Mutating a minibinder against a YCII-related domain protein

The target was a YCII-related domain-containing protein from Propionibacteriales.

Target sequence: MAEWVYLLHPPRENFIATLSESEREVFGRHAQYQAELLEAGTLLLSGPTFGPENTGICVFTADDEAAARAVMEADPAVSSGVMRGDLRLMGVLRGR

Starting binder: SREVRRLQRIILRLLRRIARLGLRAARAERAVAASGDDPDDVARAERVKRQLLATFDVMFPYMQKYINA

Co-folded model of the target and the binder:
Amino acid sequence: MAEWVYLLHPPRENFIATLSESEREVFGRHAQYQAELLEAGTLLLSGPTFGPENTGICVFTADDEAAARAVMEADPAVSSGVMRGDLRLMGVLRGR
Amino acid sequence: SREVRRLQRIILRLLRRIARLGLRAARAERAVAASGDDPDDVARAERVKRQLLATFDVMFPYMQKYINA
Repeated sequence: MAEWVYLLHPPRENFIATLSESEREVFGRHAQYQAELLEAGTLLLSGPTFGPENTGICVFTADDEAAARAVMEADPAVSSGVMRGDLRLMGVLRGR
Repeated sequence: SREVRRLQRIILRLLRRIARLGLRAARAERAVAASGDDPDDVARAERVKRQLLATFDVMFPYMQKYINA
């Protein structure tokens, strides 16, 4: 079991402030997916960043890279093609 | 500035509501699948998704103000 992050890169600046109707629906499915990960104990934290590029952050656990990539690729934000997923292995440093 | 921090707090509260509605949507969709598309379960799932999208509508004016601040 290792810790991973996937970044969600938006297609344009100020993305979350300029969502189309279809993009809002994708974000709704994304919110639902992340709730499922949280309920399963897989998700450690997630959220958007503020600023012109609204990169999303999802920190989670998976046994290996193939499992971690499957988690990222199942996210509707990625599978829809709306956002680009960017997977990285990480280490969680406890603290504030 | 005070206005930027106020807008961030409002936006974050609305994003947290969207996250909570995401959980309710997940549970409602499981109920639909478990019941074989029972009409009451379908209607409940649709209502939750509508509430989630409406929260985006509430949030967008604040997001517009935030990016222009």

None of these binders was made or tested, so every structure and outcome here is a prediction.

The first step evaluated Y66→L, which hurt predicted binding badly. Y66, on the binder's second helix, had rested against target F50, and with leucine there the binder could no longer be placed reliably. The smaller side chain probably could not replace the contact between two aromatic rings.

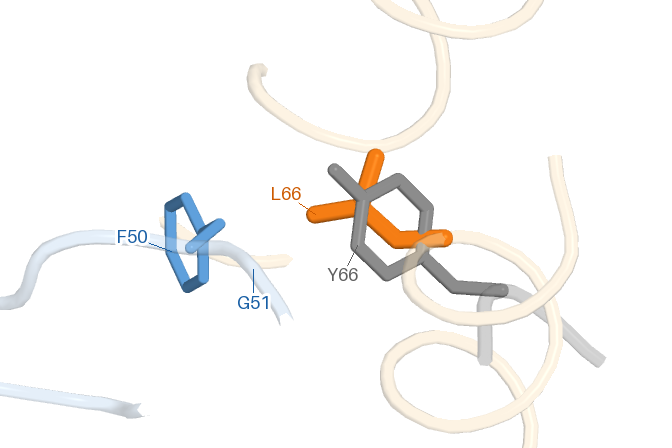
Y66→L near target F50 and G51, with the old side chain in gray, the new one in orange and target residues in blue. In every panel, a dashed line is a polar contact in that particular model; some don't hold up in repeat predictions, and the text doesn't count them.

With G22→V + I67→F, the target was expected to be held far more weakly. Binder G22, on the first helix, had sat just within reach of target A31, Q32 and A35, while binder I67 lay against target N14 and A17. Both mutations added bulk, so crowding was plausible, but there was no dependable structure to check.

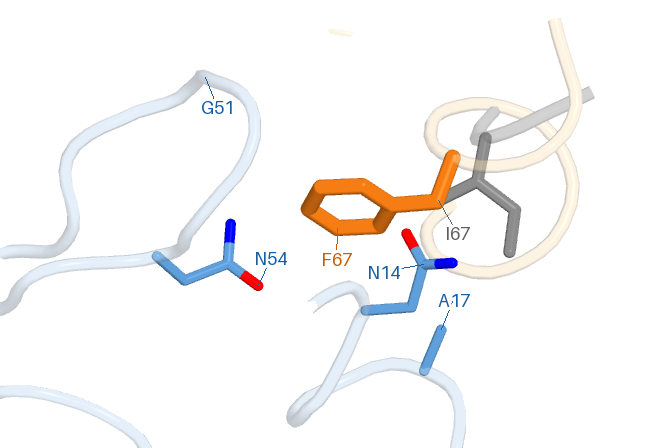
I67→F near target N14, A17, G51 and N54.

Next came A26→G, and predicted binding worsened sharply. The alanine had nestled against target Q32 and E36, and without it the binder's position became uncertain. Glycine removes the methyl group and loosens helices, either of which could have been responsible.

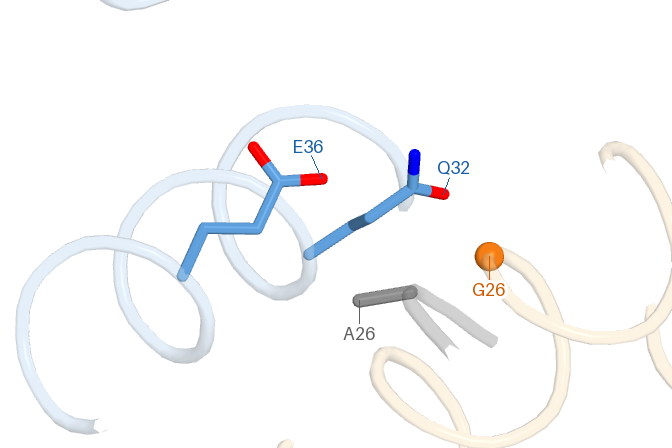
A26→G near target Q32 and E36.

Relative to the starting design, I18→V made a better predicted binder, and it was carried forward. This first-helix residue only grazed target A31, both before and after losing a carbon, so the contacts did not explain the gain.

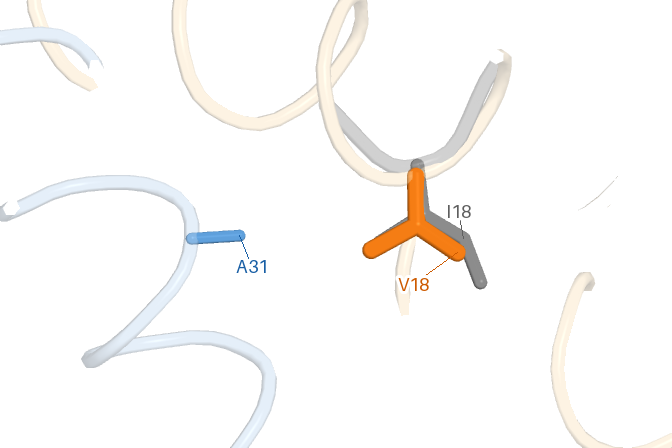
I18→V near target A31.

Introduced into the new best design, Q8→F + D57→L + M63→V + I67→G severely impaired modelled binding. Leucine could not keep binder D57's salt bridge to target R24. The shorter residues at 63 and 67 offered less surface to target N14, I16 and A17, while position 8 brought a bulky ring to a spot beside target F50. No reliable complex emerged, and no single mutation could be blamed.

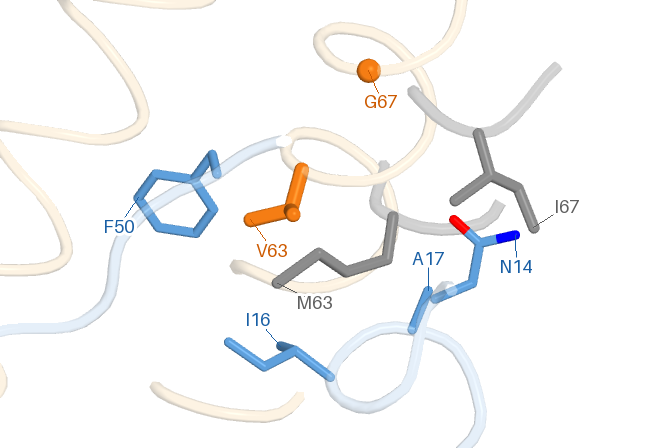
M63→V + I67→G near target N14, I16, A17 and F50.

A25→Y + L53→Q made for a much worse binder in the prediction. Binder A25 had fitted against target Q32, and binder L53 against target R24 and E25. The tyrosine may have been too large, or glutamine a poor match for the carbon stems of those charged residues, though the resulting structure was too uncertain to tell.

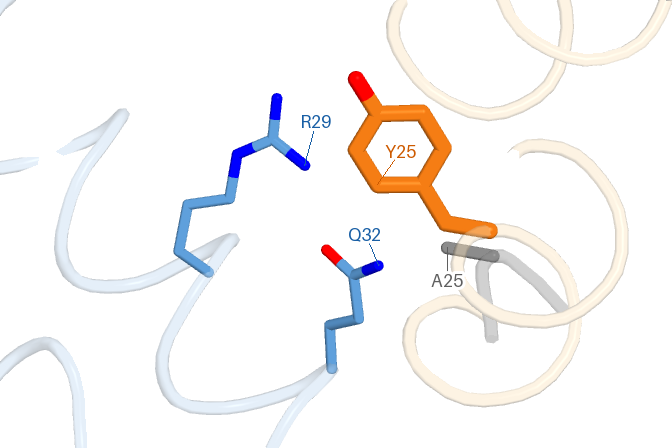
A25→Y near target R29 and Q32.

The next step evaluated I11→V + R27→E + E29→S + Q64→R, which greatly hurt computed binding. Reversing the charge at binder position 27 replaced a salt bridge to target E39 with two negative groups close together, a likely penalty. Binder position 64 also lost its hydrogen bond to the backbone of target A17, and binder L23 left target A35. The new valine still met target F50, and the serine kept a hydrogen bond to target Q32.

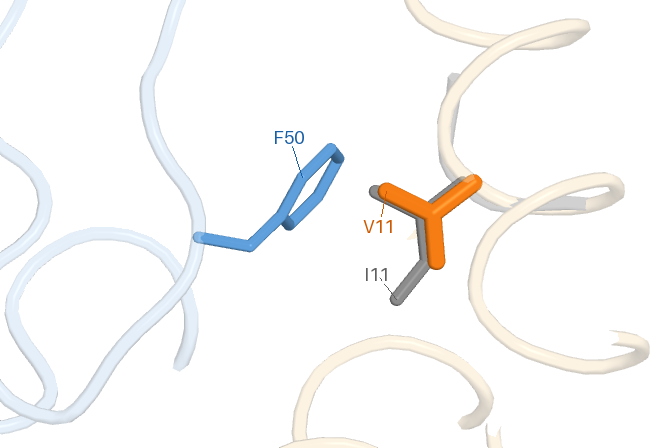
I11→V near target F50.

With L23→V + A25→Y + L53→Q + F60→W, the predicted grip was far weaker, and the binder had no clear placement. This repeated an unfavorable pair, shortened the leucine touching target A35 and E39, and enlarged the ring near target R24. The extra mutations did not rescue the pair, but their own effects remained unknown.

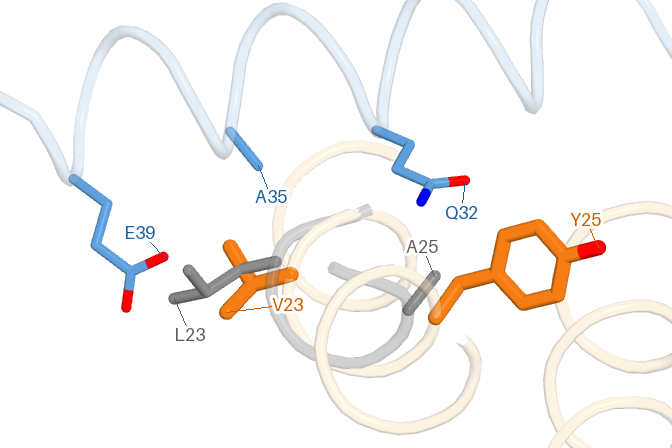
L23→V + A25→Y near target Q32, A35 and E39.

Then came L53→K + F56→M, and modelled binding fell steeply. The lysine gave up target R24 and E25 and merely brushed target E21. The methionine kept target R24 and F27 but lost L19, and binder L52 came away from target G28. Thinner hydrophobic packing along the second helix was the likely cost.

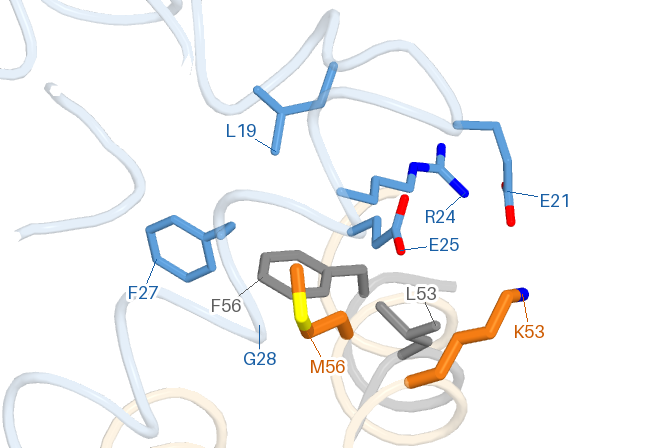
L53→K + F56→M near target L19, E21, R24, E25 and F27.

Compared with the best design so far, F56→L + Q64→D gave a far poorer predicted binder. Of the ring's target partners, L19, R24 and F27, leucine retained only F27. The shorter aspartate lost glutamine's hydrogen bond to the backbone of target A17. Binder F60 picked up target L19, apparently without making up the difference.

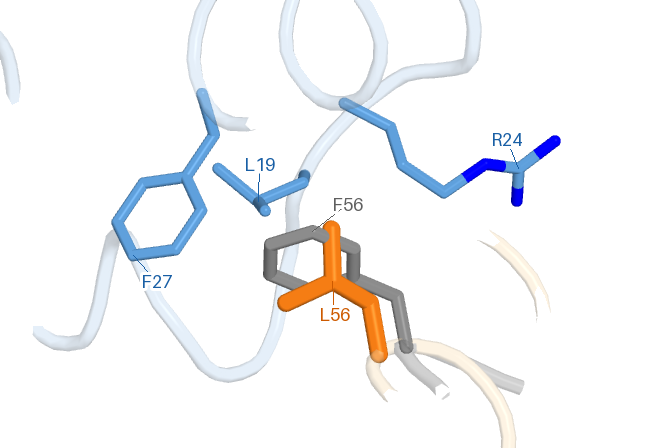
F56→L near target L19, R24 and F27.

When introduced together, K49→F + I67→N improved predicted binding, and both were kept. Binder K49 had had no lasting partner, whereas phenylalanine lay across target E25, G28 and R29, where glycine's lack of a side chain plausibly left room for a ring. Binder position 67 traded its packing against target N14 and A17 for hydrogen bonds to target N54 and the backbone of G51, a job suited to an amide.

The whole binder also shifted. Its E29 formed a salt bridge with target R29, and its L15 and L52 reached target P48 and A31, respectively. Meanwhile its Q8 left target F50, and its F56 left target L19 and R24. Neither mutation could be credited alone.

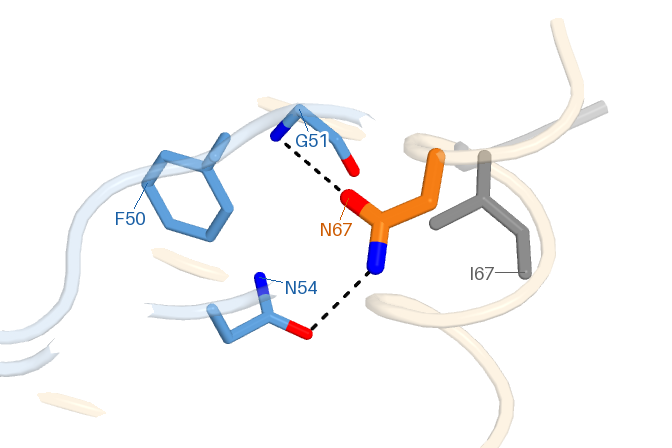
I67→N near target F50, G51 and N54, with the old binder laid onto the new pose.

R30→K made for an essentially unchanged binder in the prediction and was not kept. Binder R30 had formed a salt bridge with target E39, while lysine found no stable contact. That bridge seemed dispensable, perhaps because binder R27 also paired with the same glutamate.

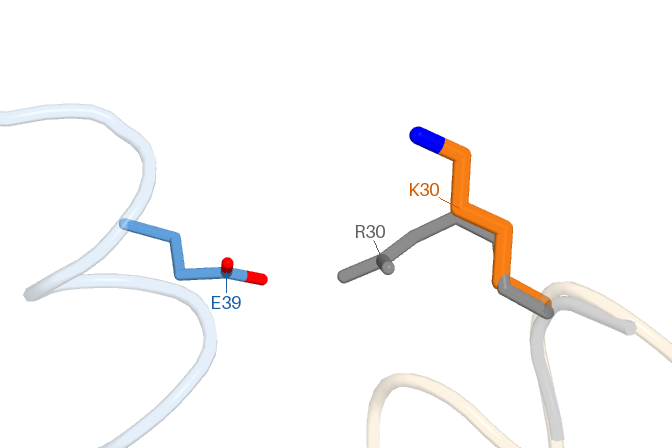
R30→K near target E39.

Binding was next computed for F49→S + L53→Q, which hurt it badly. Serine lost the ring's contacts with target E25, G28 and R29, and glutamine only skimmed target R24. Binder L52 lost target G28 and A31, and the salt bridge to target R29 disappeared. Despite some new contacts elsewhere, this stretch of the second helix appeared to need its large nonpolar side chains.

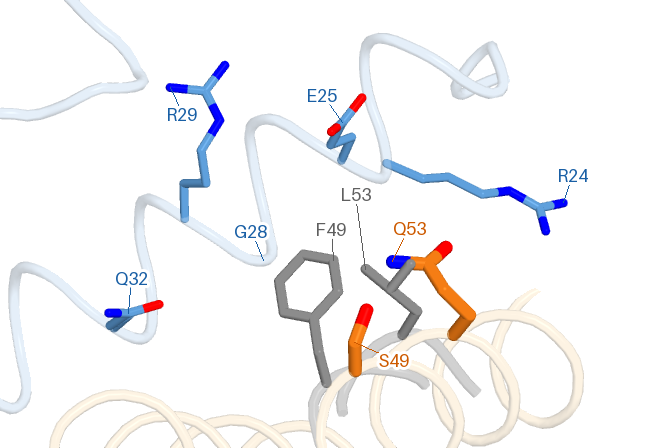
F49→S + L53→Q near target R24, E25, G28, R29 and Q32.

With I11→V + A26→G + E29→D + F60→S, the target was expected to be held more weakly. Binder F60 had covered a hydrophobic patch of target I16, L19 and F27, and serine offered a hydrogen bond to the backbone of target A17 instead. Glycine loosened the contact with target E36, while the valine and aspartate kept target F50 and R29, respectively. Lost packing probably outweighed the added hydrogen bonding.

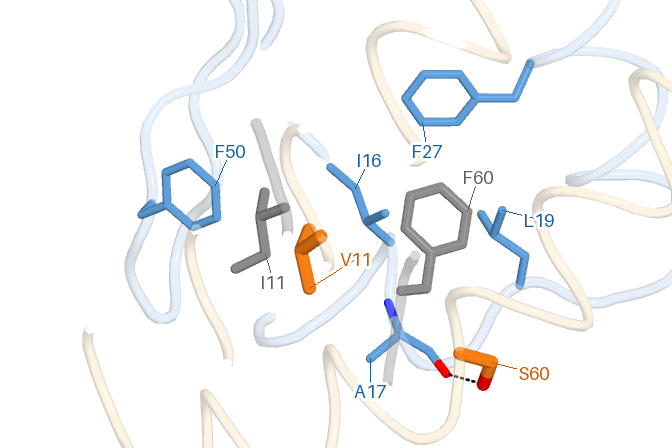
F60→S + I11→V near target I16, A17, L19, F27 and F50.

The next step was Q8→L + A25→S + R50→K + Q64→N, and predicted binding improved, so all four were carried forward. Binder S25 stayed snug against target Q32 and added a hydrogen bond to it, as a small hydroxyl side chain can. Binder L8 lightly touched target F50, binder N64 made only glancing contact with target I16 and A17, and binder position 50 still had no regular partner. Binder A26 and M63 also gained target Q32 and I16, respectively. The serine was a plausible contributor, but its effect was not isolated.

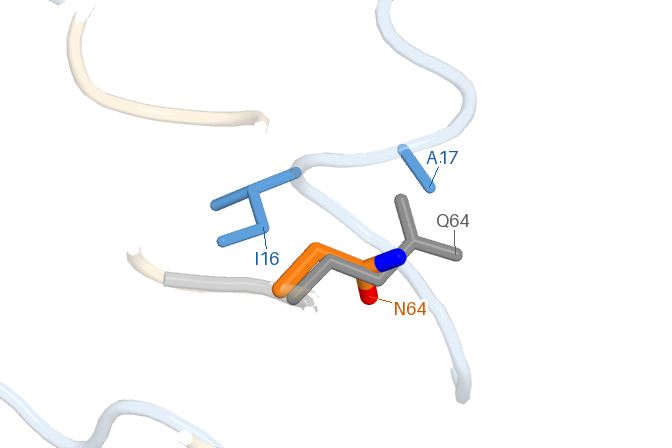
Q64→N near target I16 and A17.

Relative to that design, S25→D + K50→R + F56→M + N67→I made a much poorer predicted binder, with no trustworthy bound structure. Isoleucine could not keep asparagine's hydrogen bond to target N54, methionine removed the ring beside target F27 and A31, and aspartate brought a charge to the spot next to target Q32. Any of these could have mattered, probably more than restoring the arginine.

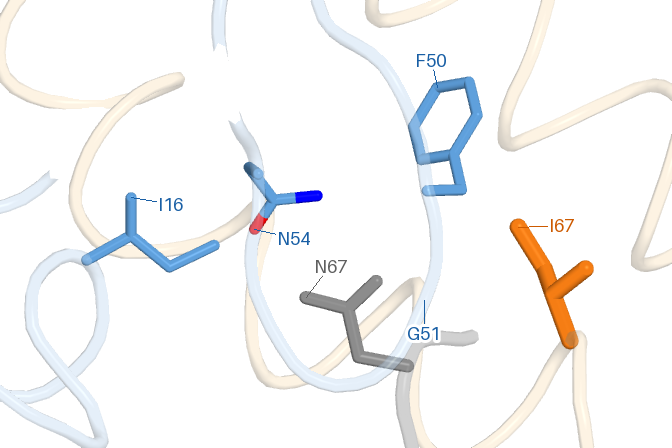
N67→I near target I16, F50, G51 and N54, with the variant laid onto the earlier design's pose.

The best design overall carried Q8→L + I18→V + A25→S + K49→F + R50→K + Q64→N + I67→N. It was predicted to bind far better than the start, with a confidently modelled interface.

Final binder: SREVRRLLRIILRLLRRVARLGLRSARAERAVAASGDDPDDVARAERVFKQLLATFDVMFPYMNKYNNA

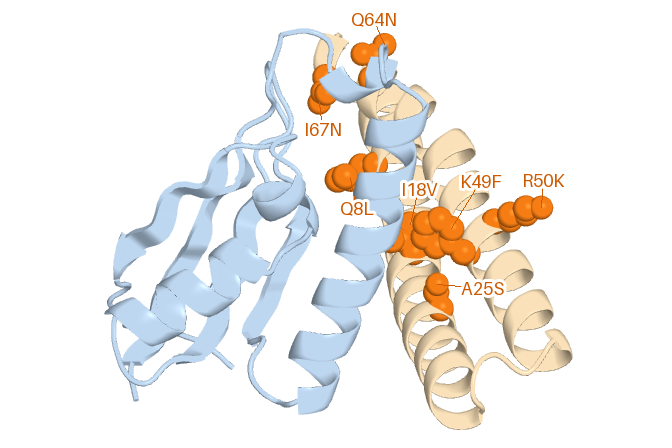
The final complex, with the target in pale blue, the binder in pale orange and side chains that differ from the start as orange spheres.

For this target, the predictions favored a broad hydrophobic face on the binder's second helix. Its F49, L52, L53, F56 and F60 covered the target from I16 to Q32, while its M63 and Y66 joined first-helix I11 and L15 around target P48 and F50. Small residues suited binder positions 25 and 26 opposite target Q32, and valine was preferred to isoleucine at 18. Polar pairs completed the interface: binder R27 with target E39, binder E29 with target R29, binder D57 with target R24, and binder N67 with target N54.

The clearest things to avoid in the binder were leucine at 66 and glycine at 26, each very costly alone. With less certainty, because the mutations came in groups, the predictions also disfavored polar residues at 49, 53 and 60, losing the ring at 56, a bulky residue at 25, and a negative charge at 27 facing target E39.